The surface this nanobody covers is made mostly of loops, with short stretches of strand and helix, and mixes aromatic and aliphatic side chains with charged ones. It belongs to an oxidoreductase molybdopterin binding domain protein from Thalassovita.

Target sequence: MWKSLRRLLVTLLVASAAASGTPAMASEDGTYRIRLTGALARGQTGSISVKELEKLGLQEAEAYNPLEHRSEVYTGVLLQDLVTVLGTNAVQSLTTTAIDHYEIHFEKREWNKFRIMLATRVNGDYIGFEEKGPVRIVFPDFDPNQLEYQEMLPKWMWMITKIEFNK

Starting nanobody: QVQLQESGGGLVQAGGSLRLSCAASGSISSNYNMTWYRQAPGKQREWVATMRYSGGTAYASSVEGRFTLSRDNAKNTVYLQMNSLKPEDTAVYYCNLRVGADMYWGQGTQVTVSS

Predicted structure:
């Protein structure tokens, strides 16, 4: 209900945050650029906007978020699809980095076993800083009764700003 | 379960120095980051600097070379030494502790740099 008012305010603040030397702020208009490094497919420019990410194979899933104790509708791109489109055939793992330089490593076997989504939207809206944007990692099929999903809880990342494609 | 307390803010003239402290109480597991963010009036909160559990540090380009992190592990405290302060460093500075997917915020400390 009140998201339209908050979106308007955040949009104005994001426009101000484009100033020199300041780390990029999460954006509610999808223009924030995520850094890409490592074994990238030919023609990749070393960054990608949230809007450009959505062109890689957009999916939607209603999922329970065990960290926030509620269900939300996530829109985003699966890590498997991300690697297929942006990476070389040599990619075996990803390192994702949050704005605070916290890093999580994902192995190829993990994104082949689990649906792991790089979420670009929550409940239809781009993800601002206050919602831990610009992108988040979620596991749409999270099952609290499976040990392997419980072990993945630290990999529910947020505020992701860089993705490294590792051979 | 974890509480953070910032201190050391104040009013200082341009070119001056301040040292901020962020003390954590409660039980903290390994694999944490302690991070300083700042928020100027009318602007979004921005990342300033991070101390990883391993001791590695990273800084925003706008503060690199002027701000230095250090820590006292016995006190679970991270310090931000801020030198050569500029009016554009004026903000509320927030300490943040990340432990895996969890995060905790302090209440903030005001830094004001007059020209």
């Amino acid at each position: 209900m009140w998201k339209s008012l908050r979106r308007l305010l955040v949009t104005l603040l994001v426009a101000s945050a484009a100033a020199s030397g300041t780390p990029a702020m999460a954006s509610e208009d999808g223009t924030y650029r995520i850094r890409l490094t490592g074994a990238l497919a030919r023609g990749q420019t070393g960054s990608i906007s949230v809007k450009e990410l959505e062109k890689l194979g957009l999916q939607e899933a209603e999922a329970y978020n065990p960290l926030e104790h509620r269900s939300e509708v996530y829109t985003g791109v699966l890590l498997q699809d991300l690697v297929t489109v942006l990476g070389t055939n040599a990619v075996q793992s990803l390192t994702t980095t949050a704005i605070d330089h916290y890093e999580i490593h994902f192995e190829k076997r993990e994104w082949n076993k689990f649906r792991i989504m790089l979420a670009t939207r929550v409940n239809g809206d781009y993800i601002g800083f206050e919602e831990k944007g610009p992108v988040r990692i979620v596991f749409p099929d999270f099952d609290p009764n499976q040990l392997e999903y419980q072990e993945m809880l630290p990999k529910w990342m947020w505020m992701i700003t860089k993705i490294e494609f590792n051979k | 379960q974890v509480q953070l307390q910032e201190s050391g803010g104040g009013l200082v003239q341009a070119g001056g120095s301040l040292r901020l402290s962020c003390a954590a109480s409660g039980s903290i597991s390994s694999n944490y980051n302690m991070t300083w963010y700042r928020q100027a009036p009318g602007k979004q909160r921005e990342w300033v600097a991070t101390m990883r559990y391993s001791g590695g540090t990273a800084y925003a380009s706008s503060v690199e070379g002027r701000f230095t992190l250090s820590r006292d592990n016995a006190k679970n405290t991270v310090y931000l030494q801020m030198n050569s302060l500029k009016p554009e460093d004026t903000a509320v500075y927030y300490c943040n502790l990340r432990v895996g997917a969890d995060m905790y915020w302090g209440q903030g400390t005001q830094v004001t740099v007059s020209s």

All structures and effects on binding described here are computed by a predictive model, and none is measured. Numbering runs sequentially along each chain rather than following an antibody scheme.

At the start, the nanobody's CDR1 and CDR2 meet target Asp100 and His101, its CDR3 reaches Leu67, Asp100, Tyr102 and Trp158, and its framework rests on Ile99, His101 and Phe129. Each variant is compared with the parent sequence, meaning the best design so far.

Changing binder Asn33 to Ser, in CDR1, is predicted to diminish binding sharply. The asparagine hydrogen bonds to the backbone of target Asp100, whereas the serine variant has no reliable placement on the target. Serine is also polar, but it is probably too short to make the same bond.

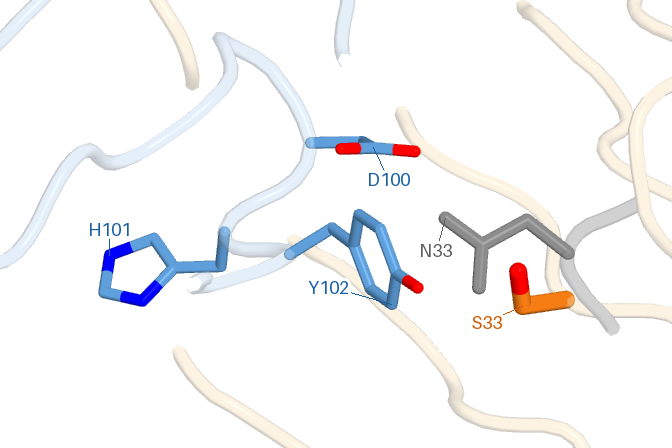
Asn33 to Ser beside target Asp100, His101 and Tyr102, with the old side chain in gray, the new one in orange and target residues in blue. Each close-up shows one of several predicted models, with close polar atoms joined by dashes; the description keeps to bonds found in a majority of the models.

With Ala101 to Glu in CDR3, the nanobody is expected to be a much weaker binder. The alanine lies against target Leu67, and its backbone hydrogen bonds to Trp158. The glutamate variant cannot be positioned with confidence. A long, charged side chain may be hard to accommodate among these nonpolar neighbors.

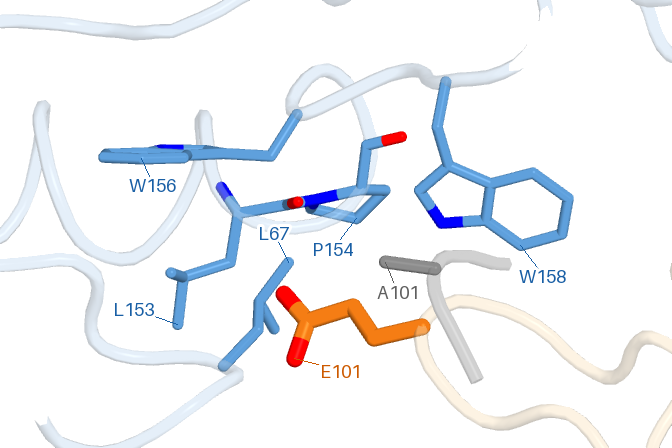
Ala101 to Glu, laid onto the parent's pose, with target Leu67, Leu153, Pro154, Trp156 and Trp158.

Arg98 to Lys, also in CDR3, is predicted to diminish binding greatly. The arginine forms a salt bridge with target Asp100 while lying against Tyr102 and Trp158. Lysine keeps the charge, yet the model finds no convincing complex. This suggests that arginine's reach and its flat guanidinium group, well suited to both carboxylates and aromatic rings, matter too.

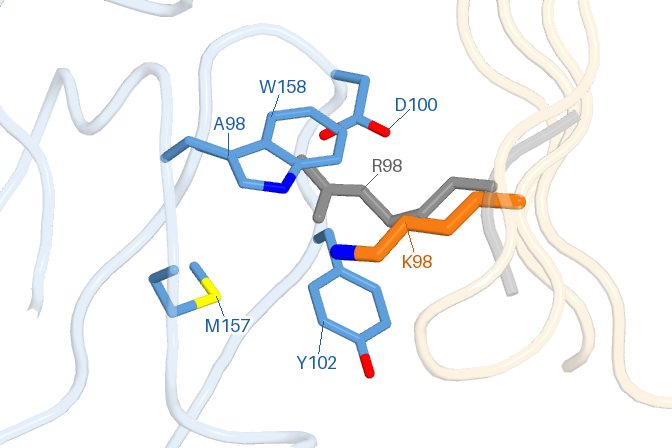
Arg98 to Lys, laid onto the parent's pose, with target Ala98, Asp100, Tyr102, Met157 and Trp158.

Binder Arg98 to Met is expected to give a weaker binder, and its placement is uncertain. Methionine offers a long, flexible chain that could lie along aromatic rings, but it cannot form the salt bridge with target Asp100.

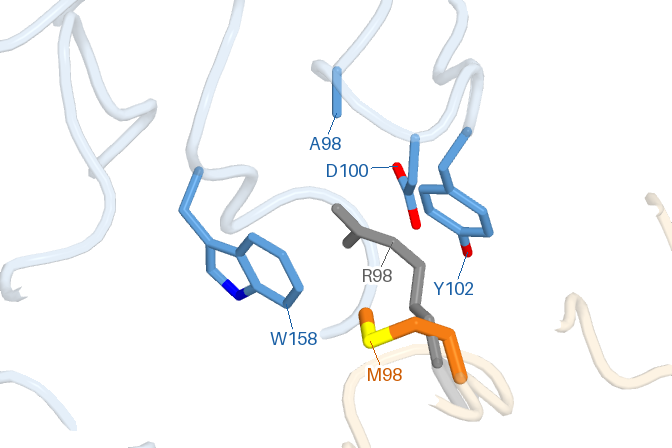
Arg98 to Met, laid onto the parent's pose, with target Ala98, Asp100, Tyr102 and Trp158.

In CDR2, Arg52 to Tyr is predicted to diminish binding severely. The arginine only grazes target His101 and Glu103, and the tyrosine variant has no dependable pose. Such light contact does not explain the loss, although removing a positive charge near Glu103 could contribute.

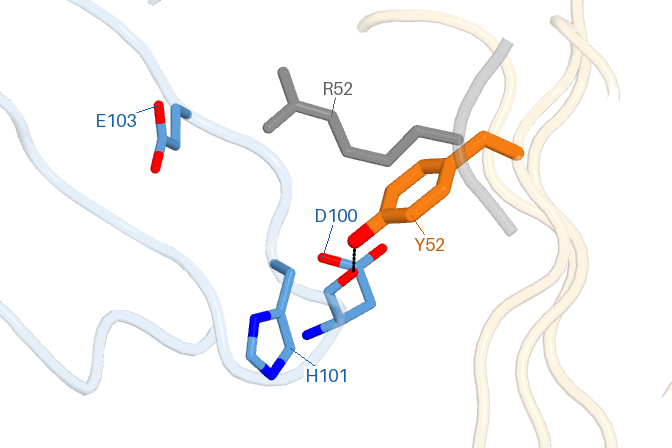
Arg52 to Tyr near target Asp100, His101 and Glu103.

Ala58 to Asn, also in CDR2, is predicted to boost binding. Both side chains rest on target His101, and the larger, polar amide may fit the imidazole better. Elsewhere, binder Met103 gains contact with target Lys132, while binder Thr50 loses its hydrogen bond to the Asp100 backbone, so the contacts offer no single clear cause. This variant becomes the parent sequence.

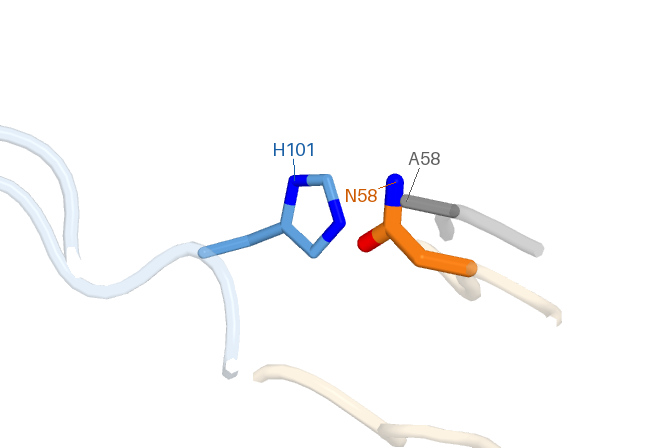
Ala58 to Asn next to target His101.

Substituting binder Gly100 to Leu in CDR3 leaves predicted binding essentially unchanged. The glycine just brushes target Tyr102, while the leucine lies against Pro154. There seems to be room for a larger side chain, but the new nonpolar contact brings no evident benefit, and the parent keeps its glycine.

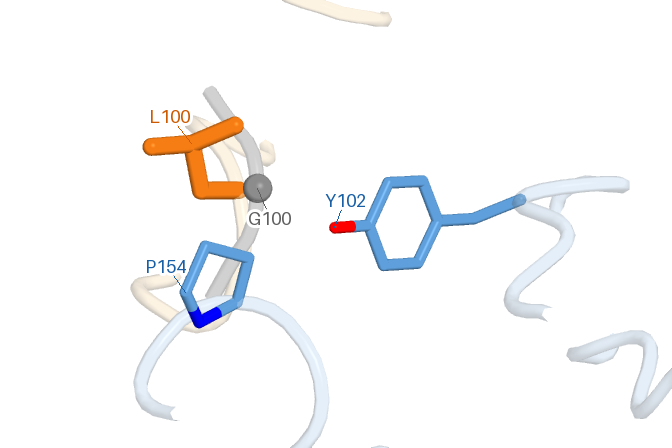
Gly100 to Leu with target Tyr102 and Pro154.

Asn33 to Ser, now in the parent carrying Asn58, is again expected to make a far weaker binder. The asparagine's hydrogen bond to the target Asp100 backbone gives way to a complex the model cannot settle on. Seeing this in both backgrounds supports the idea that the amide's reach matters.

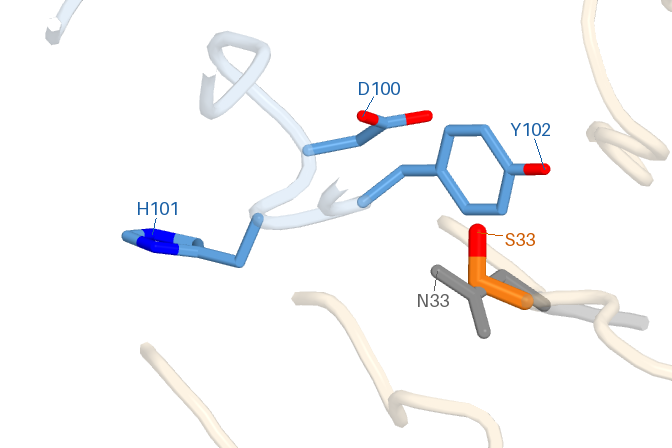
Asn33 to Ser in the Asn58 background, with target Asp100, His101 and Tyr102.

Binder Arg98 to Asn is predicted to diminish binding. The nanobody shifts, and the asparagine hydrogen bonds to target Asp100 and still touches Tyr102, which binder Asn33 now contacts as well. However, position 98 loses the salt bridge and its contact with Trp158. A short, neutral amide appears to do only part of arginine's job.

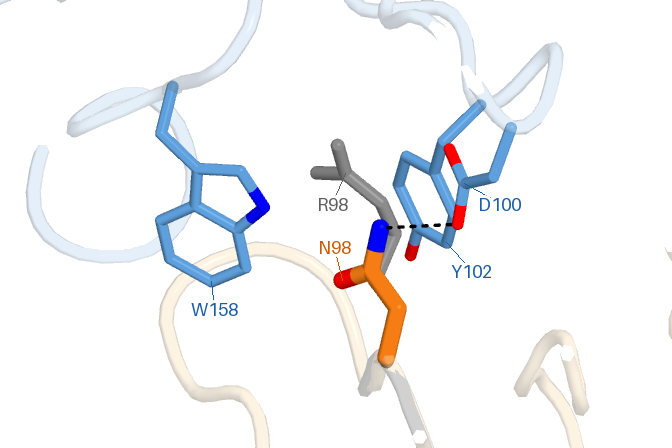
Arg98 to Asn, with the old binder laid onto the new pose, beside target Asp100, Tyr102 and Trp158.

Repeating Arg98 to Lys in the current parent gives a much weaker predicted binder. No trustworthy arrangement replaces the arginine's contacts with target Asp100, Tyr102 and Trp158. Once more, positive charge alone seems insufficient.

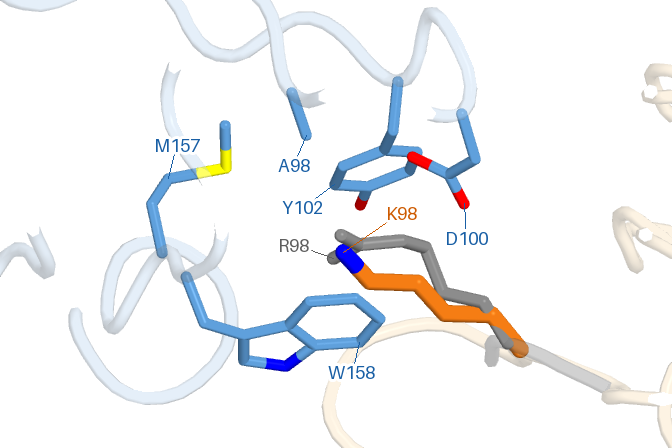
Arg98 to Lys in the Asn58 background, laid onto the parent's pose, with target Ala98, Asp100, Tyr102, Met157 and Trp158.

A steep fall in predicted binding follows Arg98 to Glu, and the binding mode is left unresolved. Reversing the charge removes the partner of target Asp100 and would bring two carboxylates together, which probably repel each other.

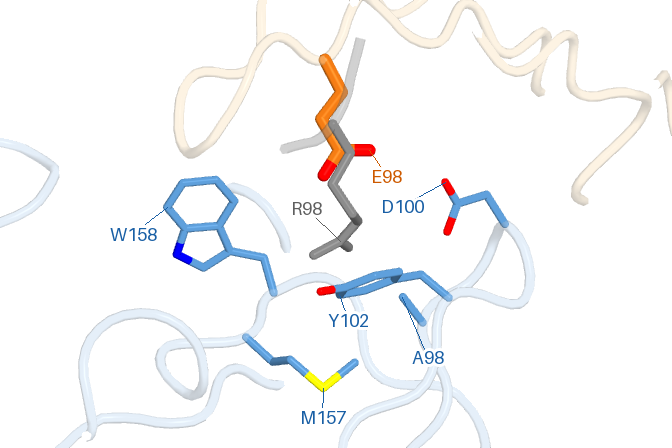
Arg98 to Glu among target Ala98, Asp100, Tyr102, Met157 and Trp158.

Arg98 to Tyr is expected to produce a far weaker binder, with no well-defined pose. An aromatic ring could in principle pack with target Tyr102 and Trp158, but it is rigid and offers Asp100 no countercharge. Taken together, the substitutions here suggest that the site needs arginine's combination of length, shape and charge.

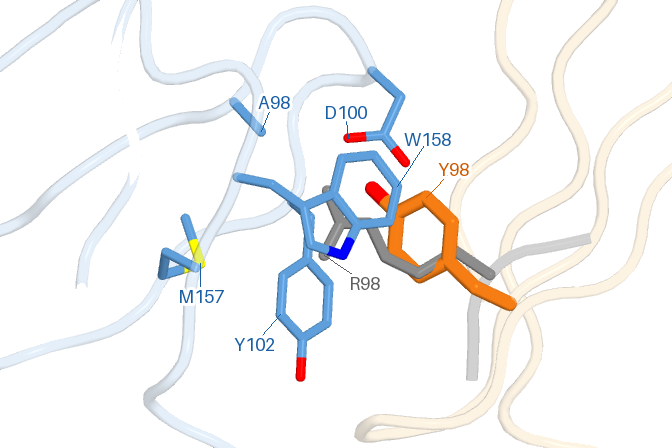
Arg98 to Tyr, laid onto the parent's pose, with target Ala98, Asp100, Tyr102, Met157 and Trp158.

Met103 to Trp, in CDR3, is predicted to boost binding substantially. The methionine touches target Lys132, Trp158 and Met159, and the tryptophan keeps these contacts and adds Glu130. Its broad indole ring plausibly covers this patch more fully, including the aliphatic parts of the charged side chains. The pose also shifts: binder Asn33 gains a further hydrogen bond to target Asp100, and the backbone of binder Ala101 gains one to Lys132, while binder Arg45 loses a salt bridge with Glu130. Some of the benefit may therefore come from reseating the nanobody. Trp103 joins Asn58 in the parent sequence.

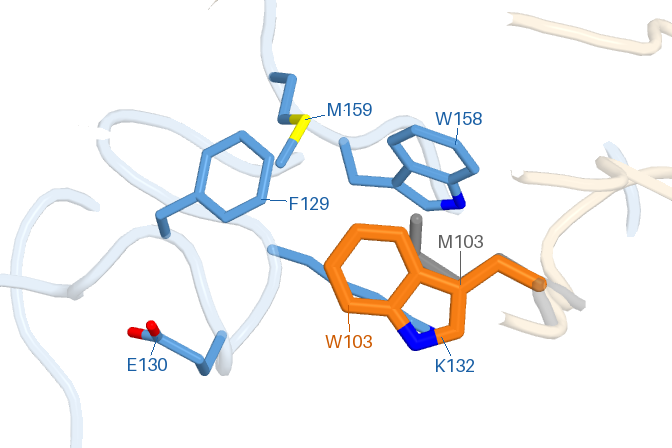
Met103 to Trp, with the old binder laid onto the new pose, beside target Phe129, Glu130, Lys132, Trp158 and Met159.

Next door in CDR3, Asp102 to Phe is expected to yield a much weaker binder. The aspartate makes only glancing contact with target Leu67, Lys132 and Trp158. The phenylalanine settles against Leu67, but the nanobody moves, and the hydrogen bonds just gained by binder Asn33 and Ala101 disappear. The new packing apparently cannot make up for them, and losing a negative charge near Lys132 may add to the cost.

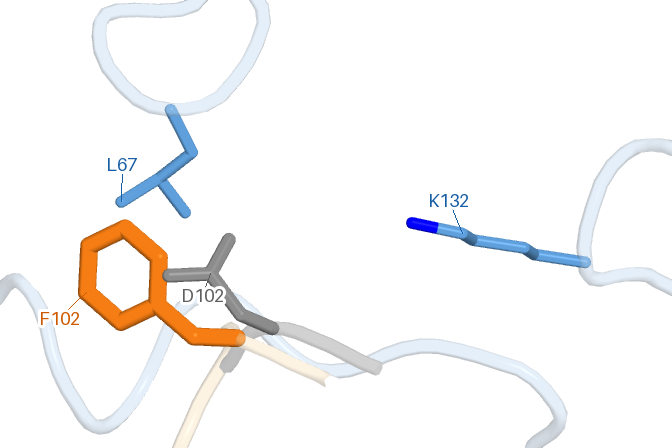
Asp102 to Phe with target Leu67 and Lys132.

Asn96 to Tyr, at the base of CDR3, is predicted to diminish binding markedly. The asparagine scarcely reaches target Trp158, and the tyrosine variant cannot be placed reliably. The contacts say little about why, though a bulky ring here might crowd the interface or disturb the loop.

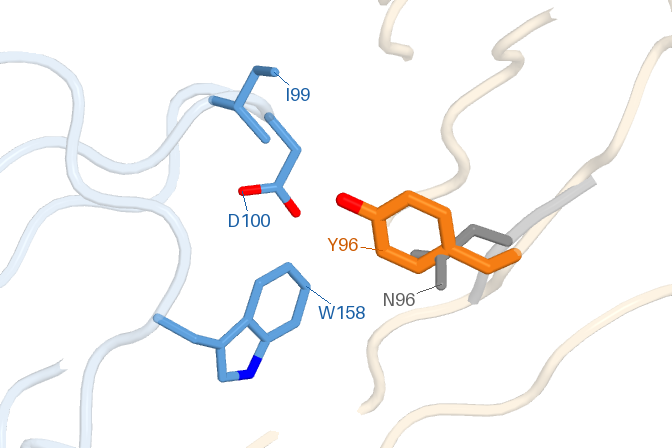
Asn96 to Tyr, laid onto the parent's pose, with target Ile99, Asp100 and Trp158.

The best design overall carries Ala58 to Asn and Met103 to Trp. It is expected to be a much stronger binder than the starting nanobody, although its modelled interface is only moderately confident.

Final nanobody: QVQLQESGGGLVQAGGSLRLSCAASGSISSNYNMTWYRQAPGKQREWVATMRYSGGTNYASSVEGRFTLSRDNAKNTVYLQMNSLKPEDTAVYYCNLRVGADWYWGQGTQVTVSS

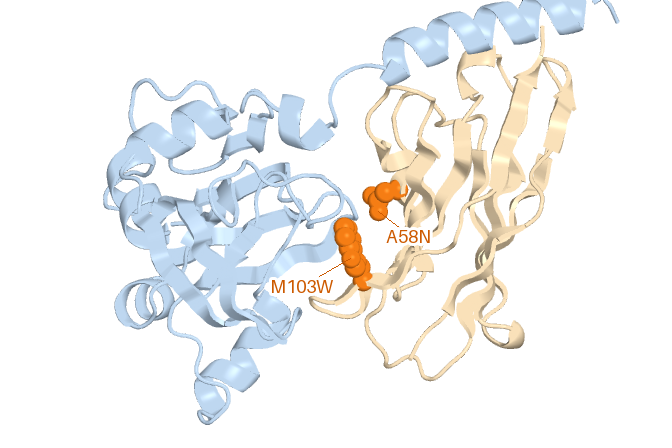
The whole final complex, with the target in pale blue, the binder in pale orange and the side chains that differ from the start as orange spheres.

For this target, the predictions favor a binder organized around the target's Asp100 and Trp158. On the binder, that means an arginine at 98 to pair with Asp100 and lie against Tyr102 and Trp158, and an asparagine at 33 to hydrogen bond with Asp100. They favor a large aromatic side chain at 103 over target Glu130, Lys132, Trp158 and Met159, asparagine over alanine at 58 beside His101, and the small alanine at 101, whose backbone bonds to Lys132 and Trp158. The framework adds packing that these variants leave untested, with binder Trp47 on target Ile99 and His101, and binder Tyr37, Arg45 and Trp105 on Phe129.

Binder position 100 accepts leucine without predicted gain. The predictions argue against replacing Arg98, even with lysine, shortening Asn33 to serine, or putting glutamate at 101. They also disfavor the aromatic rings tried at binder positions 52, 96 and 102, where light contact with the target does not mean that a residue is free to change.